# Nanobody swaps against a DUF5071 domain-containing protein

The target is a DUF5071 domain-containing protein from Lachnospiraceae.

Target sequence: MGTDIDTIFKMLSWNSSEKEQLRGIDEAKKIEYLSVLFQPIEDKSVWENCAKVISSKSDNELKKYMNNMFEWIKDMNWPGAFDIYARIKRMNVDCIMENYIYAIKIALKYQDINWLDYLSGLIENPEVYKLLPEEYQKLMTKYYNDFWKE

Starting nanobody, numbered sequentially along the chain: QVQLVESGGGSVQAGGSLRLSCAASGSISSIHIMAWFRQAPGKGREGVAVIQGSEMYPDAVKGRFTISQDNAKNTLYLQMNSLKPEDTAMYYCAAVLRANIDGSGFRAKNMDYWGQGTQVTVSS

In silico complex, binder last:
Amino acid sequence: MGTDIDTIFKMLSWNSSEKEQLRGIDEAKKIEYLSVLFQPIEDKSVWENCAKVISSKSDNELKKYMNNMFEWIKDMNWPGAFDIYARIKRMNVDCIMENYIYAIKIALKYQDINWLDYLSGLIENPEVYKLLPEEYQKLMTKYYNDFWKE
Amino acid sequence: QVQLVESGGGSVQAGGSLRLSCAASGSISSIHIMAWFRQAPGKGREGVAVIQGSEMYPDAVKGRFTISQDNAKNTLYLQMNSLKPEDTAMYYCAAVLRANIDGSGFRAKNMDYWGQGTQVTVSS
């Protein structure tokens, strides 16, 4: 008998005991439709543990959710964003490039400077850099060089 | 209220190592992100390590510096290896609160609390 989604998310809250959170993570790893784990609406207290579950999945399981992954790093202050960022950096380049280019395009359209800052970190992988259009290579290099400075 | 107190700074020769500590006290359960920043003379303050589960580092220190936490002691660490003269700076511990998780990023302007800093000097 599987634990229902509402009960799992109550266990995943960072307000729950450590024991309950670990059980919630174990239960959430069994969820087939991963979309429910991507930044669940109205309860940011579960995002950190959701990100841990997502990070445990294979590249093949995650590649259809790459837009959700890149969305999660729009604000690195969001719970789970650090784990999602690290997971993106470990993915095969083939899994990420189309969605990476799309994220840069959208961030430019809406002038989302913070998102551009965070997106730029991916160019530390030379294979990612080489696959970017030339204009995005130049743009990402600018953000990457300035990112850690005040 | 959160208080952050750094220690472990000092003078070392290039190639040496130092371990900085940041003891957190007060309402520490409200802390979401912790980070180390540094400020060299005549320069702006820059981030050198940040942690929330996973860690991030700029290229300048990647592979040489390691941020870590000991939750039992409420202490943040920065292990600094293979130190270079350009690492000379005042090093600061900083934190972002859970109440501010909808703020944008982990830049200096977004930090809710700062320590007073500890000096690191690396001579050639």

Every structure here is computed, and every verdict on binding comes from a prediction of the interface, not a measurement.

## CDR2 and its surroundings

S54G, in CDR2, scores below the starting design, our current lead. The serine rests against target F82 and hydrogen-bonds to target D83, whereas glycine only grazes F82. This helical patch probably needs a side chain to engage it.

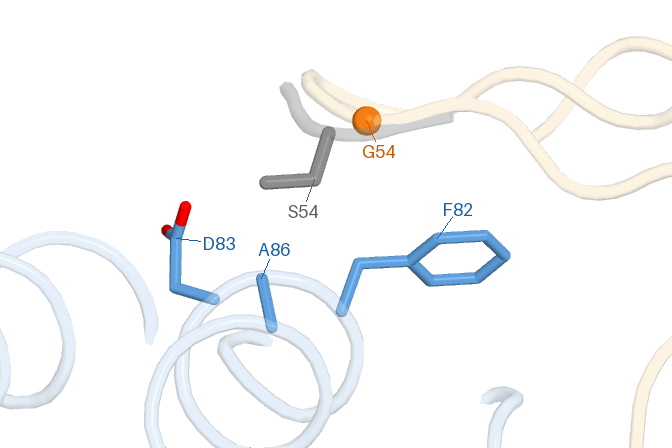
S54G beside target F82, D83 and A86, with the old side chain in gray, the new one in orange and target residues in blue. Throughout, dashed lines are the polar contacts of just the one model drawn; a bond that most other predictions lack is treated as absent in the text.

Y57S, further along CDR2, scores level with the current lead and is not kept. The tyrosine only brushes target W148, and serine makes equally faint contact with W148 and E124, so the ring seems to contribute little.

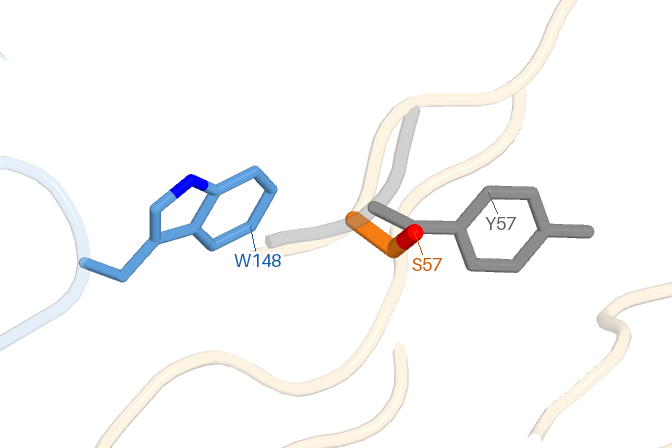
Y57S with target W148.

With Q52H, also in CDR2, predicted binding is essentially unchanged. Histidine preserves the glutamine's hydrogen bond to target E48 and its packing on F82, and adds some packing on E48. Either polar side chain appears to serve, and Q52 stays.

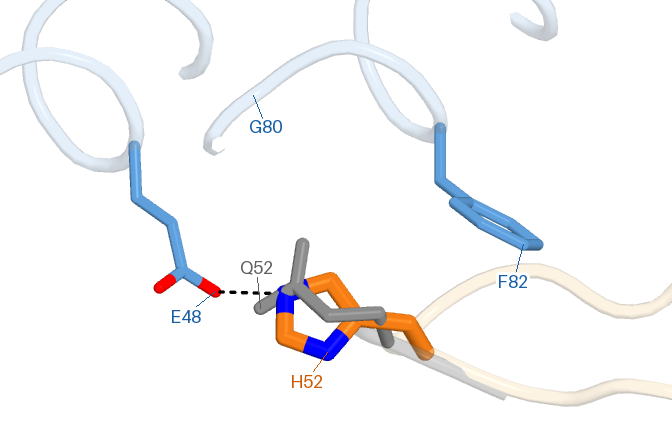
Q52H with target E48, G80 and F82.

## Around the target's N77 loop

G105H, in CDR3, is neither a better nor a poorer predicted binder. The glycine's backbone hydrogen bond to target D75 gives way to a histidine bond to target N77, while framework G47 loses its backbone pairing with target W148. The gain and losses may cancel, and the lead stands.

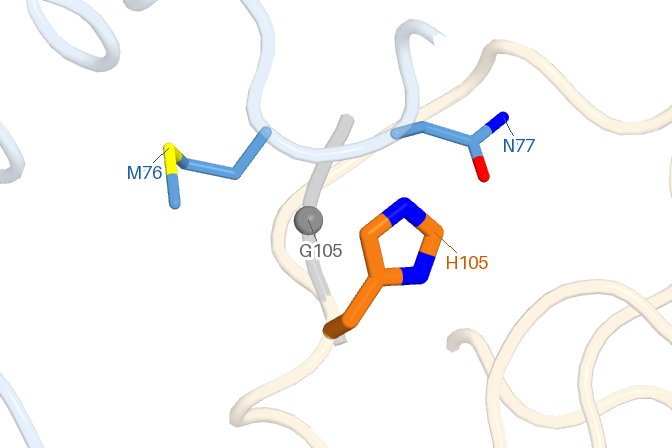
G105H near target M76 and N77, with the old binder laid onto the new pose.

The CDR1 swap H32N also scores about even and is left behind. Asparagine keeps the hydrogen bond to the backbone of target N77 and adds one to its side chain, but gives up the histidine's packing on N77 and P79. Binder Q52 turns from target E48 to the backbone of W78, G80 and A81, and binder I101 leaves target W14. The contacts are reshuffled for no net benefit.

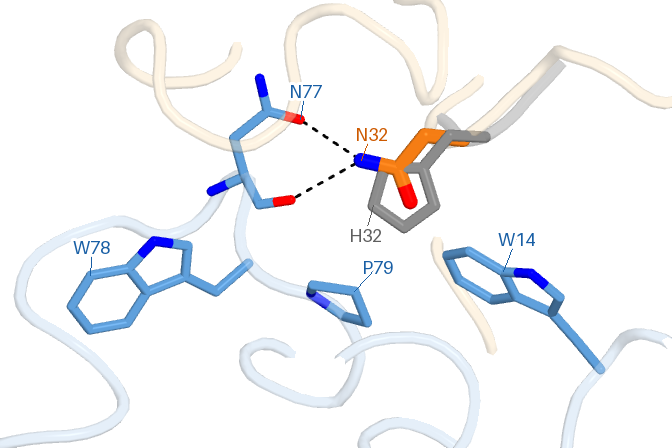
H32N with target W14, N77, W78 and P79.

I33E + S54Y, spanning CDR1 and CDR2, scores far below the current lead. Binder I33 normally lies against target N77, and S54 against F82 and D83, but this candidate cannot be placed reliably, so there are no new contacts to read. A charge replacing a hydrophobic contact could be costly, though the pair does not tell us which swap is responsible.

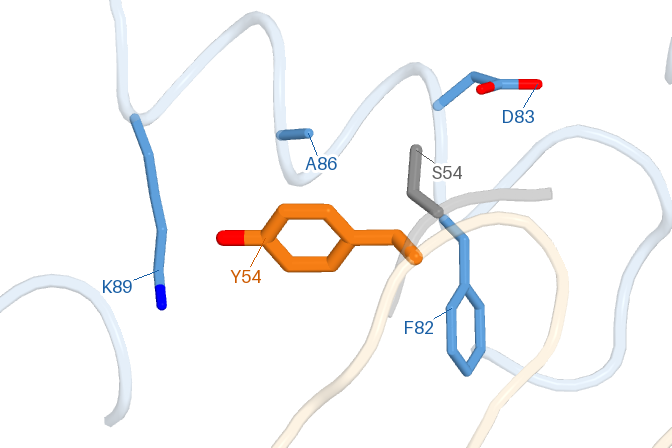
S54Y with target F82, D83, A86 and K89.

## CDR3 and its charged residues

R98L + R107N is predicted to destabilize the complex severely. In the lead, binder R98 lies against target W14 and R107 forms a salt bridge with target D117. Both positive charges go at once, and the model finds no convincing binding arrangement, so their costs cannot be separated.

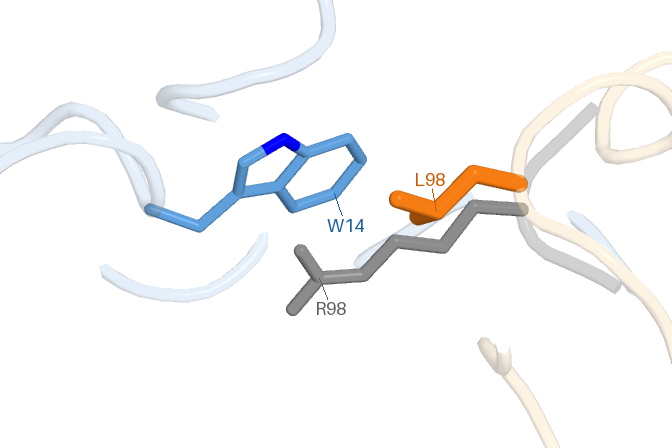
R98L with target W14.

D102G scores above the current lead and replaces it. The aspartate's salt bridge to target K44 disappears, as does binder I101's packing on K44, and the glycine merely skims target D75, N77 and W78. Its neighbours gain hydrogen bonds, however: the backbone of S104 to target D75, the backbone of G105 to N77, and the R107 side chain to the backbone of F147. Glycine's flexibility probably lets CDR3 settle against the target loop, outweighing an exposed ion pair.

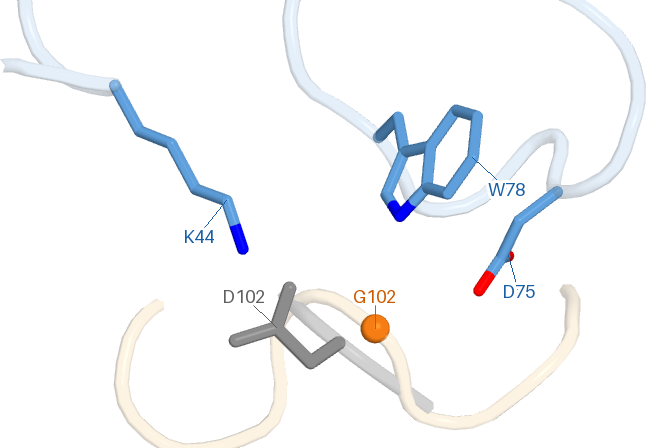
D102G with target K44, D75 and W78.

S104G, added to that design, is a better predicted binder and becomes the current lead. Serine and glycine make the same backbone hydrogen bonds to target D75 and Y118, and binder R107 actually loses its bond to F147. The contacts do not explain the gain, though glycine may adopt the required turn with less strain.

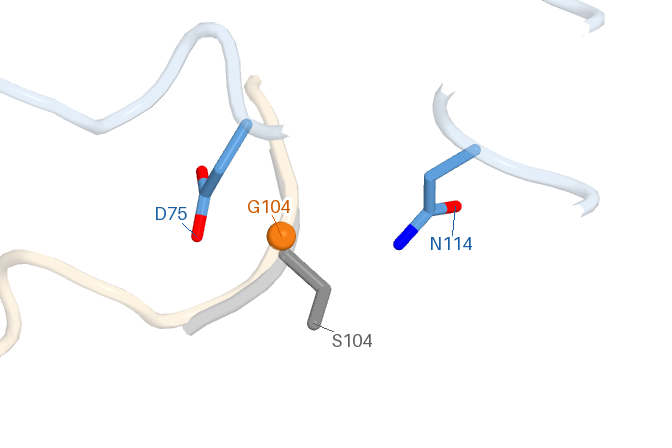
S104G with target D75 and N114.

## The aromatic surface and its margins

M56H, in CDR2, is a much poorer predicted binder than the current lead. Methionine nestles among target F82, Y85, F147 and W148. Histidine keeps F82 and W148 but abandons the other two, instead touching and hydrogen-bonding to D83. Binder Q52 shifts from target E48 toward M76, W78 and P79, and S54 comes off F82. This aromatic cluster seems to suit a flexible, nonpolar chain far better than a rigid, polar ring.

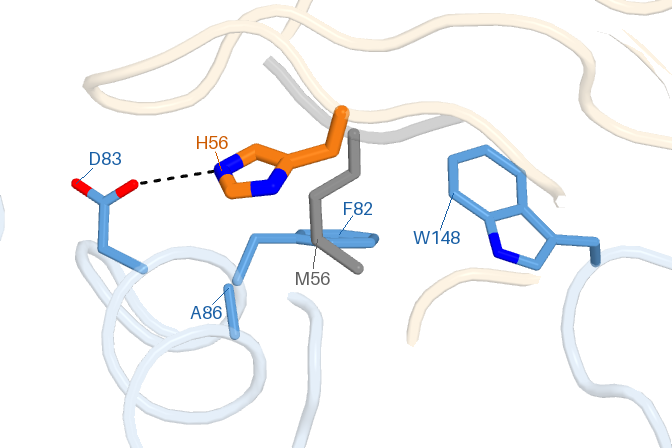
M56H among target F82, D83, A86 and W148, with the old binder laid onto the new pose.

The neighbouring candidate I51Y is predicted to destabilize the complex. Isoleucine scarcely reaches target F82, and tyrosine makes no consistent contact at all. Binder S54 loses its backbone bond to target D83, and CDR3 rearranges its bonds to D75 and N77. The effect is probably indirect, with the larger ring disturbing the nanobody's own loops.

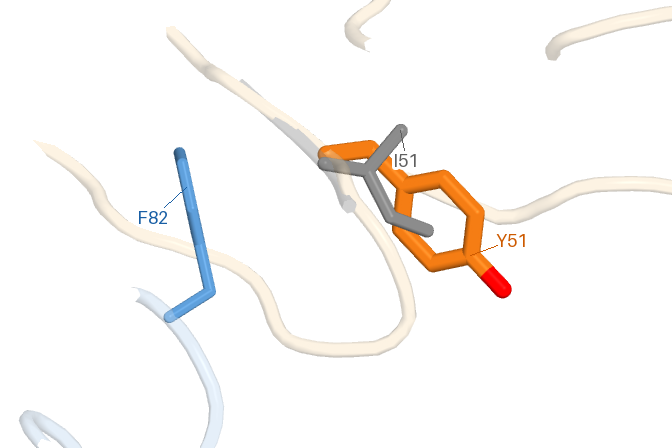
I51Y with target F82.

R98L, now alone in CDR3, scores below the current lead. Leucine still meets target W14, but binder H32 loses its packing on target P79, S54 loses its backbone bond to D83, and a backbone bond to N77 passes from G102 to N100. Arginine may offer tryptophan a cation–π interaction that leucine cannot. This swap could therefore account for part of the earlier pair's drop.

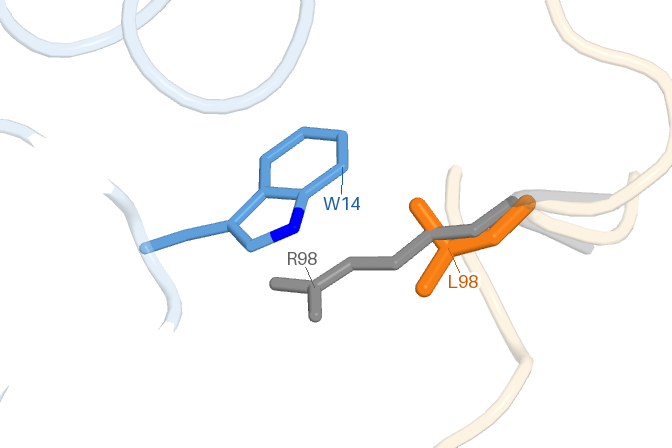
R98L, as a single swap, with target W14.

D59Y + G105I, across CDR2 and CDR3, falls far below the current lead in score. Tyrosine removes a like-charge approach to target E124 and still packs on Y144, but forfeits the aspartate's hydrogen bond to Y144. Isoleucine packs on target M76, N77 and F82 in place of the glycine's backbone bond to N77. Binder S54 also loses its hydrogen bonds to target D83, and M56 leaves F147. The new packing apparently cannot repay these losses, although neither swap can be singled out.

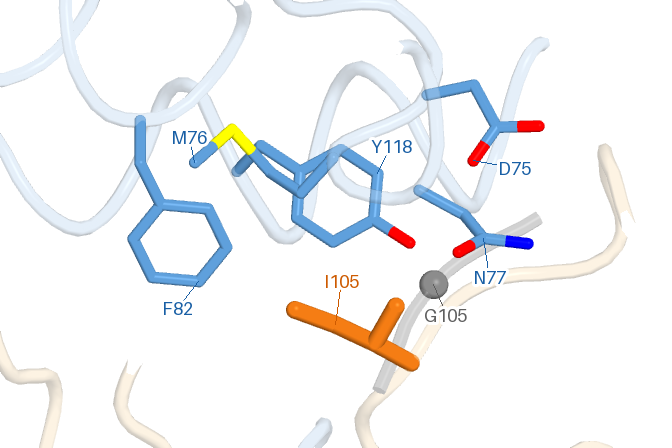
G105I with target D75, M76, N77, F82 and Y118.

Y57D, in CDR2, gives a poorer predicted binder. Like the serine tried here, aspartate sits at the fringe of target E124 and W148, and this time binder M56 loses target F147 and S54 its backbone bond to D83. Since serine was tolerated in the starting design, I suspect the added negative charge near target E124 and binder D59 more than the missing ring.

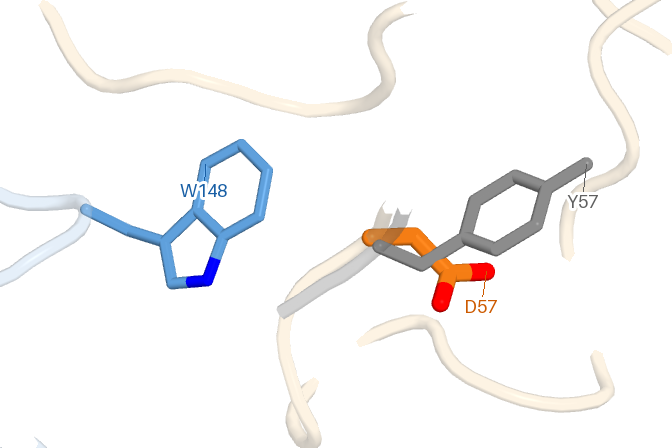
Y57D with target W148.

S54Y + P58W, both in CDR2, is predicted to stabilize the complex and takes over as the current lead. Y54 trades the serine's F82 contact and D83 hydrogen bonds for packing on target D83 and A86 and a hydrogen bond to R90. Where proline touched only target W148, W58 packs on both F147 and W148 and hydrogen-bonds to the F147 backbone. Backbone pairing with W148 passes from binder G47 to D59, and M56 exchanges target F147 for M76.

The two rings plausibly cover more of the target, but neither is tested alone. Y54 is tolerated here, which casts suspicion on I33E in the earlier pair, albeit on a different background.

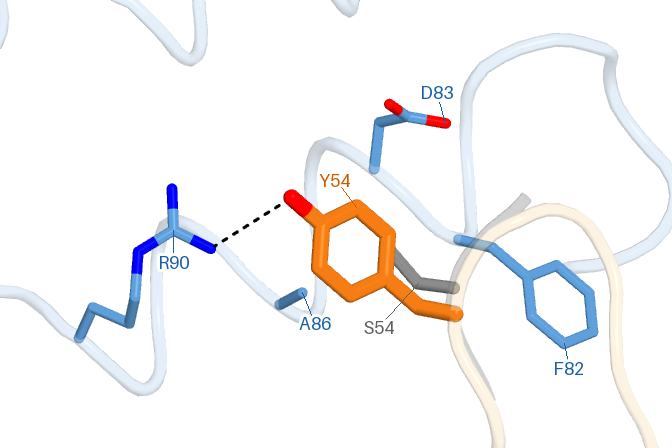
S54Y with target F82, D83, A86 and R90.

## What the target wants

The best design overall carries S54Y + P58W + D102G + S104G. It scores far above the starting nanobody, and its interface is predicted with confidence.

Final nanobody: QVQLVESGGGSVQAGGSLRLSCAASGSISSIHIMAWFRQAPGKGREGVAVIQGYEMYWDAVKGRFTISQDNAKNTLYLQMNSLKPEDTAMYYCAAVLRANIGGGGFRAKNMDYWGQGTQVTVSS

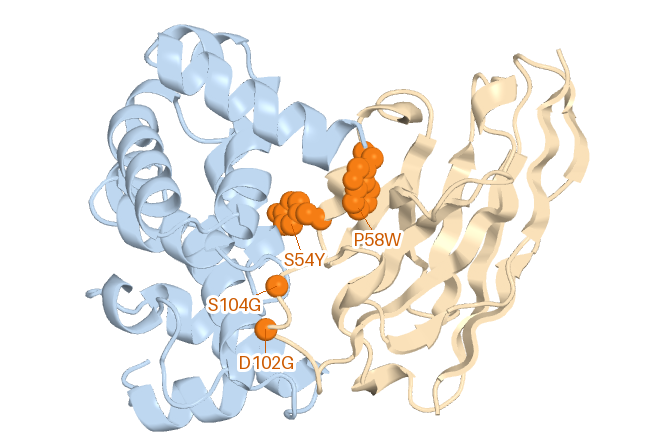
The whole final complex, with the target in pale blue, the binder in pale orange and the side chains that differ from the start as orange spheres.

The predictions favor nonpolar and aromatic cover for target M76, F82, Y85, F147 and W148, supplied by binder I33, V50, M56, W58 and F106, although V50 and F106 are never varied. The aromatic pair Y54 and W58 is favored as a unit, with Y54 reaching along the helix to target R90.

At target D75, N77 and Y118, they favor backbone hydrogen bonds from a glycine-rich CDR3, with glycine at binder 102 and 104. Binder 32 and 52 accept the alternative hydrogen-bonding side chains tried. Around the rim, the best design keeps R98 and I101 against target W14, D59 bonded to Y144, and salt bridges from K62 to target E124 and from R107 to D117.

The predictions disfavor histidine at binder 56, glycine at 54, tyrosine at 51, aspartate at 57 and leucine at 98, and most strongly warn against M56H and the pairs I33E + S54Y, R98L + R107N and D59Y + G105I.